# Changing an antibody Fv against a Streptomyces dehydrogenase

The target is a dehydrogenase from Streptomyces, possibly just one domain of it: MSASSSGPVGSWTGTVSYDKQVDAYTANFADDGSVSMDTEKSSGSGNWTATESDAFHFTVREVFKGQQISPTGKTVAYIQIEVDARLSGSEFSGSGKATVYGTDGSVVYSTVAETTARRSG

The starting Fv, with heavy and light chains each numbered sequentially: VH: QVQLKQSGAELVRPGASVKLSCKASGYTFTNNTINWLKKRPGQGLEWIARINPKKGNVYYNENFKDKATLTAEKSSSNVYMQLSSLTSEDSAVYFCARAVSFFGGEDGTLLDVWGTGTTVTVSS VL: DIVMTQSQKFMSTSGGDRVSITCKTSQNVYIQVAWFQQKPGQSPKLLIYSASIRYTGVSDRFTGSGSGTEFIFTISYAQSEDLADYFCHQDYSDVFTFGAGTKLELK

The two are predicted to dock like this:
């Protein structure tokens, strides 16, 4: 498993944790810089870029499969996940931020996000 | 309107036990954990424990695991905290507070609504 | 446990001035800090969460900033209704901890 020349390109399974919650996900990083990431309750897409030979940054917008209303009464549009990640063999780990946006464009909530993942095939 | 209504003030003797209540209204009781906190004058709040009312599981601050016991009653939307073997160090105002999640589920961390507080006085 | 330190126990205002309260944490809590207001005989009231987001209904005179281990809470134009205790809280750890508070008083 090469971590240098192709970076995170390929398919992954992992977990993301935030606010004491842990969600399993599958993700696909494409060599055109796109990424898809799906969980049981959401699906999303975004982009990634290399930051060092064994490091990359990705941003994904996750949309819940059902409508969500925040505790403050706002209709949720999407969750933006931004992660700085580092490759190690067939795994990566990273941390960043999860931000909840309302349909009115406002930031409704933000929290730290942490993830680990392993190549799936 | 979301509210947490706490039981009234307690005057108790050393060595006794007391059971405090926190009644939730204005939201679906099983959607959020309820946390209990202790406030003594001149000190910061101390977090005691939290209970998931749907599952009934409780996570305790190690410093309170031999002092506090949390239970929930879904039918009445009540959470209870029993304090045992009371001493003067247990004299405080006790608050319940719900935690909310912005990501769905019952395991939120934001303490947005607090109860009115229950004063416990342990007589000497 | 993560220690939350508010070095000033008291702060004074003559009204209309800017008041800033600092909270330092014993370890990285990222942005997982909230600020509460508590008046005598009342329960705490959430003002700021995620370090900088105002809770619904909270005046824009209240702001928060910071990340990591240092956080600042600011009242831009202190008013008599703002006389209260203010304390920080972290929810990054499974064990929630709180600052001891800063009491805002009239000069």
């Amino acid at each position: 498993m090469s971590a240098s020349s192709s970076g995170p390109v390929g398919s992954w399974t992992g977990t993301v944790s935030y606010d004491k919650q842990v969600d399993a996900y599958t993700a696909n990083f494409a060599d055109d810089g796109s990424v898809s990431m799906d969980t049981e309750k959401s699906s999303g897409s975004g982009n990634w870029t290399a930051t060092e030979s064994d490091a990359f940054h990705f941003t994904v917008r996750e949309v819940f499969k059902g409508q969500q209303i925040s505790p403050t009464g706002k209709t949720v549009a999407y969750i933006q996940i931004e992660v700085d990640a580092r490759l190690s063999g067939s795994e990566f780990s990273g941390s960043g931020k999860a931000t909840v946006y309302g349909t009115d464009g406002s930031v409704v909530y933000s929290t730290v996000a942490e993830t680990t993942a392993r190549r799936s095939g | 309107q979301v509210q947490l209504k706490q039981s009234g003030a307690e005057l108790v003797r050393p060595g006794a036990s007391v059971k405090l209540s926190c009644k939730a209204s204005g939201y679906t009781f099983t959607n959020n954990t309820i946390n209990w906190l202790k406030k003594r004058p001149g000190q910061g709040l101390e977090w005691i424990a939290r209970i998931n009312p749907k599952k009934g599981n409780v996570y305790y601050n190690e410093n309170f695991k031999d002092k506090a016991t949390l239970t929930a009653e879904k039918s009445s939307s009540n959470v209870y905290m029993q304090l045992s073997s009371l001493t003067s160090e247990d004299s405080a105002v006790y608050f319940c507070a719900r935690a909310v999640s912005f990501f769905g589920g019952e395991d939120g961390t934001l303490l947005d609504v607090w109860g009115t507080g229950t004063t416990v006085t342990v007589s000497s | 446990d993560i220690v939350m330190t508010q070095s000033q126990k008291f702060m004074s205002t003559s009204g209309g001035d800017r008041v800033s309260i600092t909270c330092k944490t014993s370890q990285n809590v990222y942005i997982q800090v909230a600020w509460f207001q508590q008046k005598p005989g009342q329960s705490p009231k959430l003002l700021i969460y995620s370090a900088s987001i105002r809770y619904t209904g909270v005046s824009d005179r209240f702001t928060g900033s910071g990340s990591g281990t240092e956080f600042i809470f600011t009242i831009s134009y202190a008013q008599s209704e703002d006389l209260a205790d203010y304390f920080c809280h972290q929810d990054y750890s499974d064990v929630f901890t709180f600052g001891a508070g800063t009491k805002l008083e009239l000069k």

Every structure and binding effect described here comes from computation, not experiment.

1. Light Ser50 lies against target Ser110 and hydrogen-bonds to its backbone. True or false: compared with the baseline (the best design so far), light S50R changes predicted binding very little. False; it deteriorates sharply. No reliable bound structure emerges. Arginine is probably too long for a spot where a small hydroxyl reaches the target's backbone.

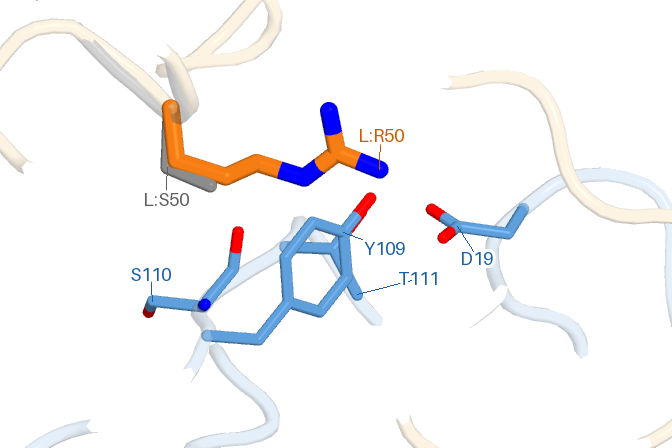
Light S50R, overlaid on the earlier pose, near target Asp19, Tyr109, Ser110 and Thr111, with the old side chain gray, the new one orange and target residues blue. Dashes in these pictures mark polar contacts in a single prediction; some don't hold up in repeat predictions, and the text doesn't count them.

2. Should light S50G, which removes that same serine's side chain, be avoided? Yes, predicted binding drops steeply, and the pose is again uncertain. Since shrinking is as costly as enlarging, serine's particular fit and its hydrogen bond to target Ser110 likely matter.

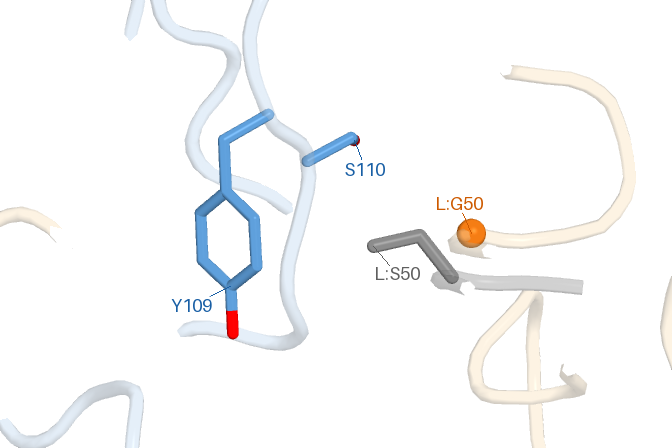
Light S50G beside target Tyr109 and Ser110.

3. Heavy Phe102 nestles among target Ser70, Pro71, Thr72, Val108 and Tyr109. Light Ile31 touches target Lys97, Ser110 and Thr111, and light Ser93 grazes target Lys20. Do heavy F102L, light I31Y and light S93K together affect binding? They seem to: predicted binding weakens greatly. With no dependable structure, the lost ring, the added bulk and a lysine near a lysine all remain suspects.

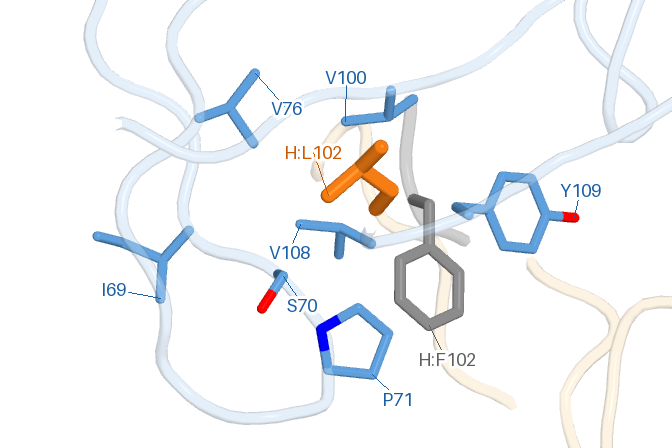
Heavy F102L among target Ser70, Pro71, Val108 and Tyr109.

4. Heavy Phe103 sits among target Tyr18, Asp19, Ile79, Val100, Tyr109 and Thr111. Is it correct that heavy F103Y outperforms the baseline in predicted binding? Incorrect; it underperforms. Tyrosine keeps those neighbors and adds hydrogen bonds with target Lys41 and the Ala98 backbone, but light Ile31 loses target Lys97 and light Gln32 loses its bond to target Asp19. Burying a hydroxyl in this largely hydrophobic pocket may cost more than the new bonds repay.

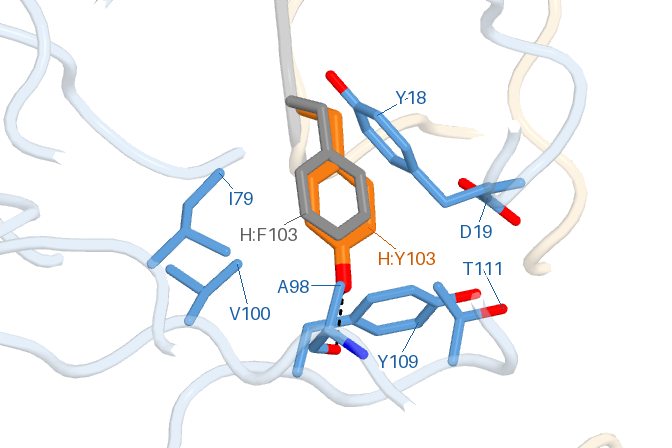
Heavy F103Y among target Tyr18, Ile79, Ala98, Val100 and Tyr109.

5. Heavy Phe103 fills that pocket, light Ser50 bonds to target Ser110, and the backbone of light Asp91 bonds to target Lys20. Briefly: heavy F103N with light S50I and D91F, and predicted binding? Severely impaired. The complex cannot be modelled with confidence. Losing both the ring and the serine hydroxyl is a plausible cause, though the three effects cannot be separated.

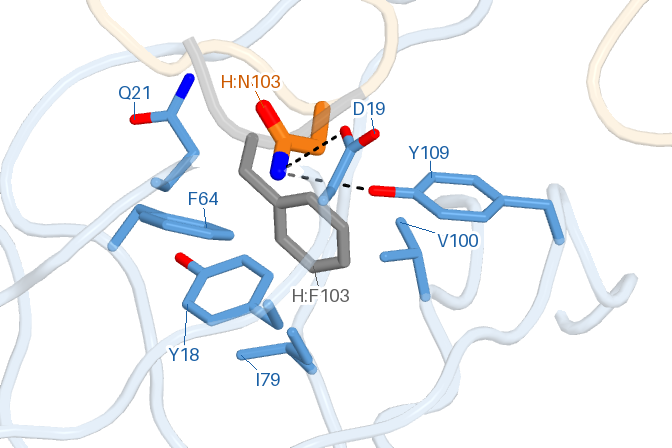
Heavy F103N near target Tyr18, Phe64, Ile79, Val100 and Tyr109.

6. Light Tyr30 rests on target Val112. Assess whether light Y30D damages binding. It does; predicted binding suffers badly, and no trustworthy pose remains. A short, charged side chain presumably cannot cover valine as a ring does, and nearby target Glu114 may repel it.

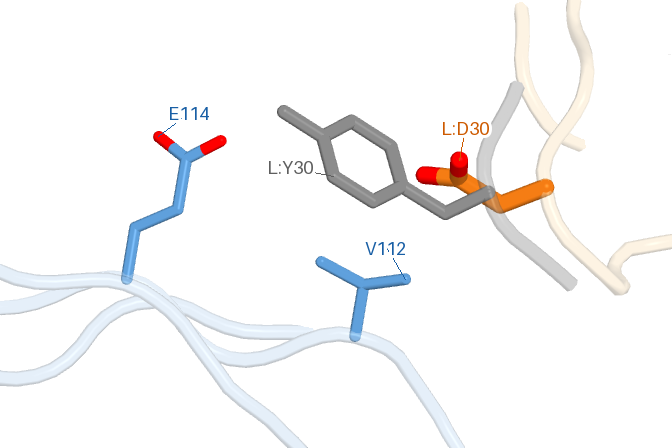
Light Y30D near target Val112 and Glu114.

7. Heavy Gly104 bonds through its backbone to target Gln21, heavy Thr109 brushes target Asp19, Lys20 and Tyr109, and light Asp94 touches target Lys20. True or false: heavy G104T and T109E with light D94Q change predicted binding very little. False; it deteriorates greatly. Heavy Thr104 lacks the bond to Gln21, heavy Glu109 presses a like charge against Asp19, and light Gln94 makes no lasting contact. Light Gln32 and Tyr92 also lose bonds to target Asp19 and Lys20, respectively. Any of these could contribute.

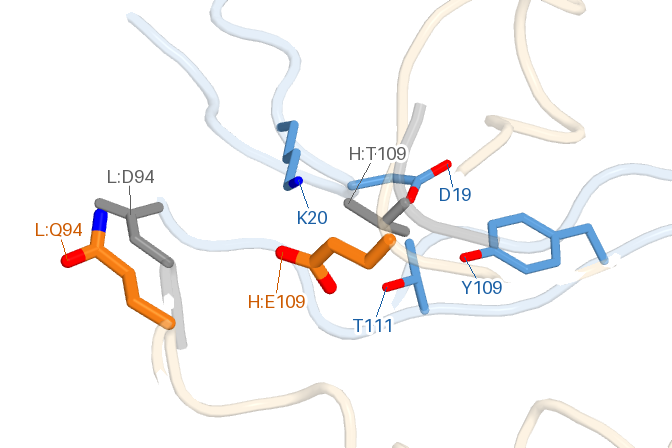
Heavy T109E and light D94Q near target Asp19 and Lys20.

8. Light Tyr49, a framework residue, bonds to the backbone of target Val108 and leans on target Tyr109, while light Tyr55 touches target Thr72. Should light Y49W with Y55P be avoided? Yes, predicted binding drops. Tryptophan keeps its predecessor's contacts and reaches Thr72, but proline makes no stable contact, and light Ile31 loses target Lys97. The larger ring may not compensate for losing light Tyr55.

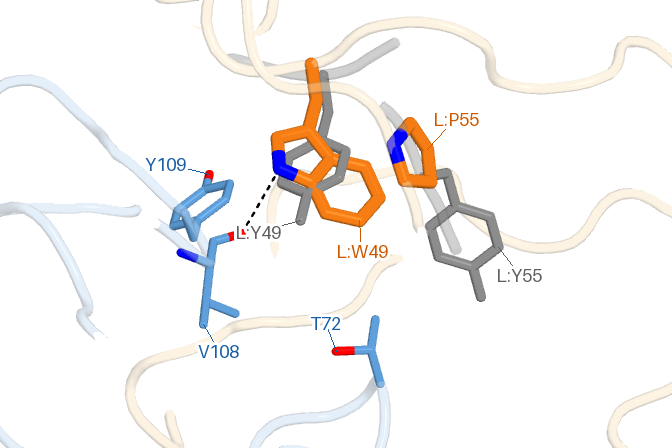
Light Y49W and Y55P near target Thr72, Val108 and Tyr109.

9. Heavy Glu106 has no persistent target contact, heavy Asp107 skims target Asp19 and Gln21, and light Tyr30 covers target Val112. Do heavy E106D and D107G with light Y30W affect binding? They seem to: predicted binding improves, and all three enter the baseline. Tryptophan still covers Val112. Heavy Gly108 gains a backbone-to-backbone bond with Asp19, and light Ser93 a backbone bond to target Lys20, although light Ile31 loses target Lys97 and light Gln32 its bond to Asp19. A broader ring could help, as could less negative charge near Asp19, but neither is tested alone.

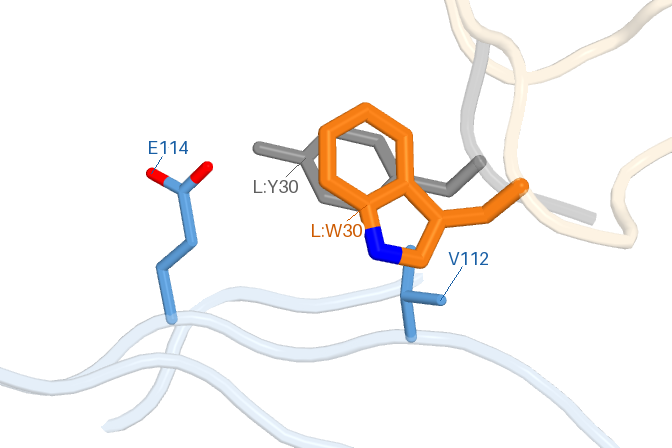
Light Y30W near target Val112 and Glu114.

10. Heavy Phe102 lies between target Pro71 and Tyr109. Light Tyr92 touches target Val112 and bonds through its backbone to target Lys20, with which light Asp94 now forms a salt bridge. Is it correct that heavy F102K with light Y92H and D94A outperforms the baseline in predicted binding? Incorrect; it falls far short. No credible pose is found. Putting charge in a hydrophobic site and removing the salt bridge are both possible causes.

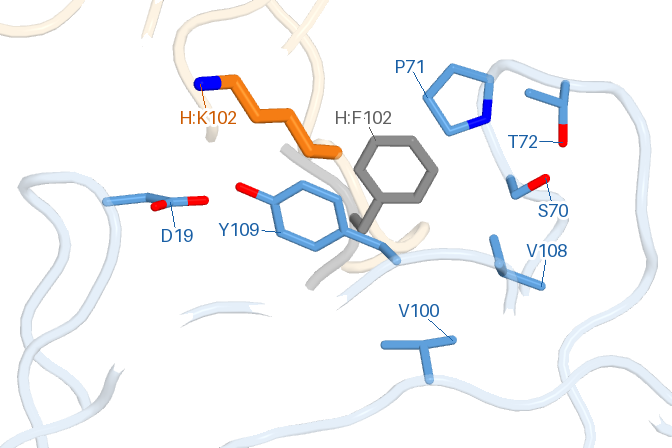
Heavy F102K near target Ser70, Pro71, Thr72, Val108 and Tyr109.

11. Heavy Phe102 occupies that same site, heavy Gly108 bonds to the backbone of target Asp19, and light Ile53 touches target Val107 and Tyr109. Briefly: heavy F102Y and G108S with light I53V, and predicted binding? Greatly impaired. Tyrosine shifts from target Pro71, Thr72 and Val108 toward Phe64, Val76 and Val100. Serine loses the Asp19 bond, and valine retains only Val107. Neighboring heavy Ser101 and Phe103 also lose contacts, suggesting a displaced CDR-H3 loop.

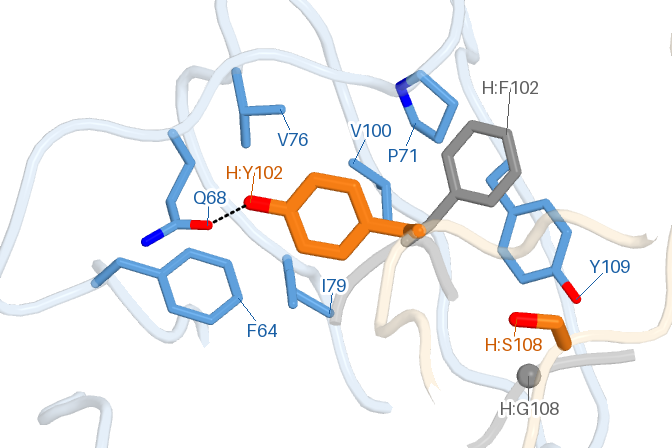
Heavy F102Y and G108S near target Phe64, Pro71, Val76, Val100 and Tyr109.

12. Light Tyr49 bonds to the backbone of target Val108 and touches target Tyr109. Assess whether light Y49V damages binding. It does; predicted binding suffers. Valine still meets Tyr109, but its side chain cannot hydrogen-bond. New contacts, heavy Leu110 with Tyr109 and light Thr56 with target Thr72, apparently do not replace the ring and its bond.

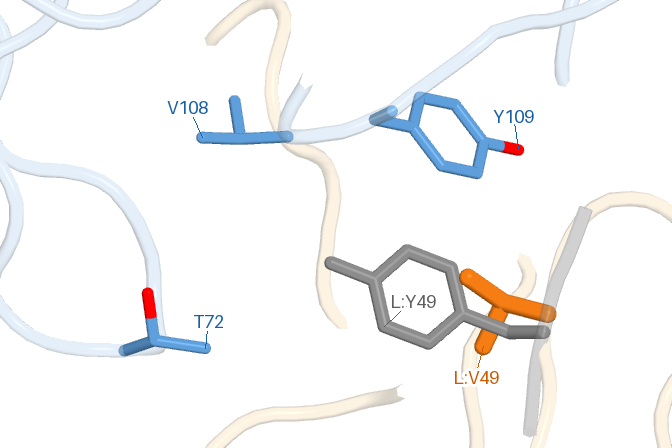
Light Y49V near target Thr72, Val108 and Tyr109.

13. Light Ser93 bonds to target Lys20 through its backbone. True or false: light S93G changes predicted binding very little. False; it improves, and the change joins the baseline. Glycine keeps that bond, while target Asp19 regains its bond with light Gln32 and loses the one with heavy Gly108. This trade does not clearly explain the gain; perhaps glycine lets CDR-L3 settle with less strain.

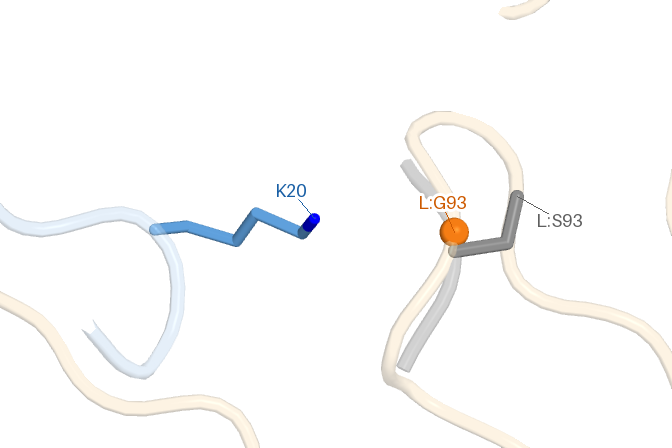
Light S93G beside target Lys20.

14. Heavy Phe102 contacts target Ser70, Pro71, Thr72, Val108 and Tyr109, and light Ile53 contacts target Val107 and Tyr109. Should heavy F102L with light I53V be avoided? Yes, predicted binding drops sharply. Leucine misses Thr72, and valine only skims target Val107 and Val108. Target Asp19 switches back from light Gln32 to heavy Gly108, and the salt bridge from light Asp94 to target Lys20 disappears. Both replacements are hydrophobic, so size and shape probably matter, though their shares are unknown.

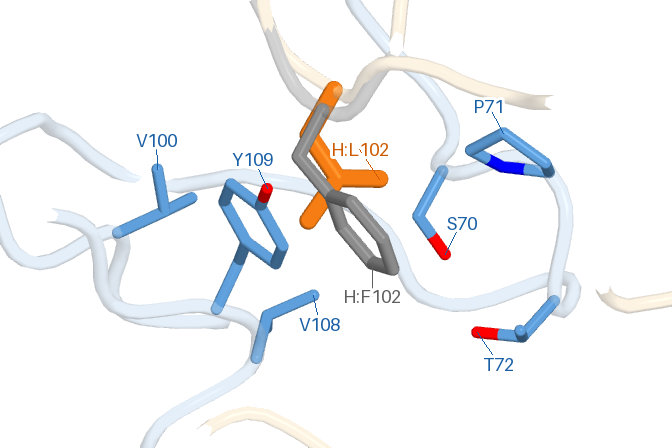
Heavy F102L among target Ser70, Pro71, Thr72, Val108 and Tyr109.

15. Heavy Phe103 contacts target Tyr18, Ile79, Ala98, Val100, Tyr109 and Thr111. Light Tyr92 touches target Val112 and bonds to target Lys20 and Glu114. Do heavy F103V and light Y92R affect binding? They seem to: predicted binding weakens greatly. Valine gains target Phe64 and a backbone bond to target Lys41, but keeps only Tyr18 and Ile79 of the old neighbors. Arginine loses Glu114, and light Gln32 lets go of target Asp19 and Thr111. An underfilled pocket is likely, but either change may be responsible.

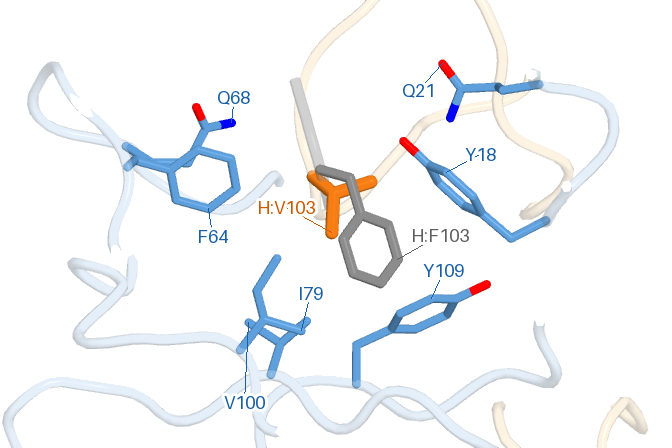
Heavy F103V near target Tyr18, Phe64, Ile79, Val100 and Tyr109.

16. Heavy Asn57 makes no lasting target contact, and light Ile31 lies against target Ser110 and Thr111. Is it correct that heavy N57K with light I31Q outperforms the baseline in predicted binding? Correct, and both changes are kept. Glutamine preserves the packing and adds hydrogen bonds to Ser110 and the Thr111 backbone, although light Gln32 loses its bond to target Asp19. An amide seems well suited to this polar strand. The lysine has no stable contact either, but an indirect contribution cannot be excluded.

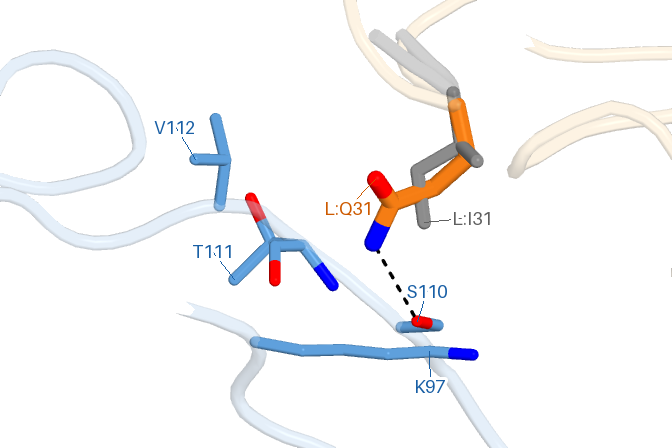
Light I31Q near target Lys97, Ser110, Thr111 and Val112.

17. Light Asp91 now only grazes target Lys20. Briefly: light D91E and predicted binding? Impaired. Glutamate merely brushes target Lys20 and Tyr109. Meanwhile light Gln31 loses its bond to target Thr111, and light Gln32 and Ser50 lose packing against target Val112 and Ser110, respectively. The longer side chain may nudge the light chain off this strand.

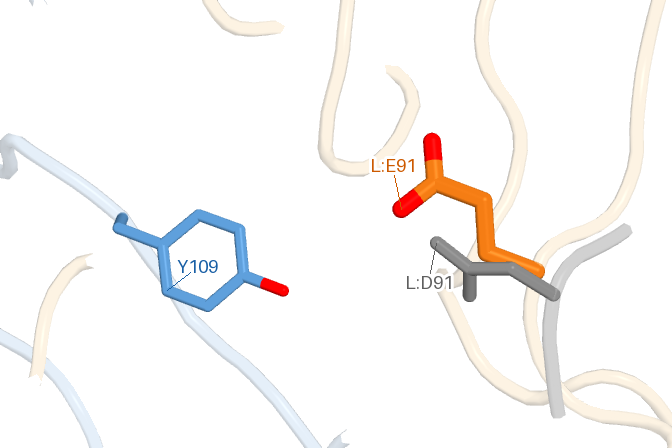
Light D91E near target Tyr109.

The best design comes from round 16 and carries heavy N57K, E106D and D107G with light Y30W, I31Q and S93G. It has a confidently modelled interface and is predicted to bind far better than the start: VH: QVQLKQSGAELVRPGASVKLSCKASGYTFTNNTINWLKKRPGQGLEWIARINPKKGKVYYNENFKDKATLTAEKSSSNVYMQLSSLTSEDSAVYFCARAVSFFGGDGGTLLDVWGTGTTVTVSS VL: DIVMTQSQKFMSTSGGDRVSITCKTSQNVWQQVAWFQQKPGQSPKLLIYSASIRYTGVSDRFTGSGSGTEFIFTISYAQSEDLADYFCHQDYGDVFTFGAGTKLELK

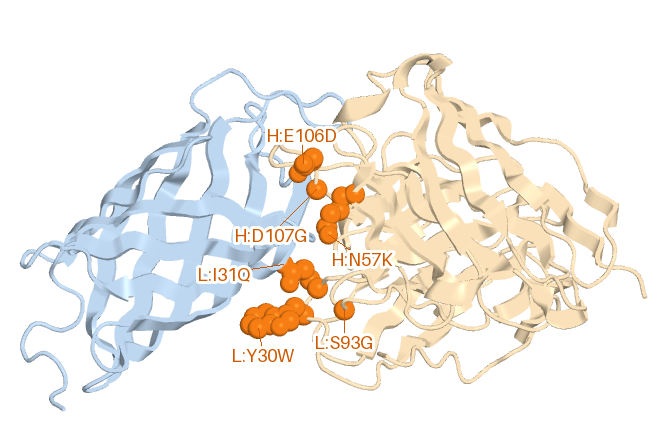
The final complex, with the target pale blue, the binder pale orange and side chains that differ from the start as orange spheres.

The predictions favor phenylalanine at heavy 102, between target Pro71 and Tyr109, and at heavy 103, in the pocket around target Tyr18, Ile79 and Val100. Every variant with a smaller or more polar residue at either position is predicted to bind worse, though only heavy F103Y is tested alone.

Along the target strand from Val107 to Val112, they favor light side chains that can hydrogen-bond: Tyr49, Ser50, Gln31 and Gln32. Beside these belong light Ile53 against target Val107 and Tyr109, and an aromatic ring at light 30 over target Val112. Target Lys20 is best served by backbone bonds from light Tyr92 and Gly93 and a salt bridge from light Asp94.

The predictions argue against resizing light Ser50, replacing the ring at light 30 with an acid, removing the ring at light 49 or lengthening light Asp91. More tentatively, they discourage added negative charge beside target Asp19.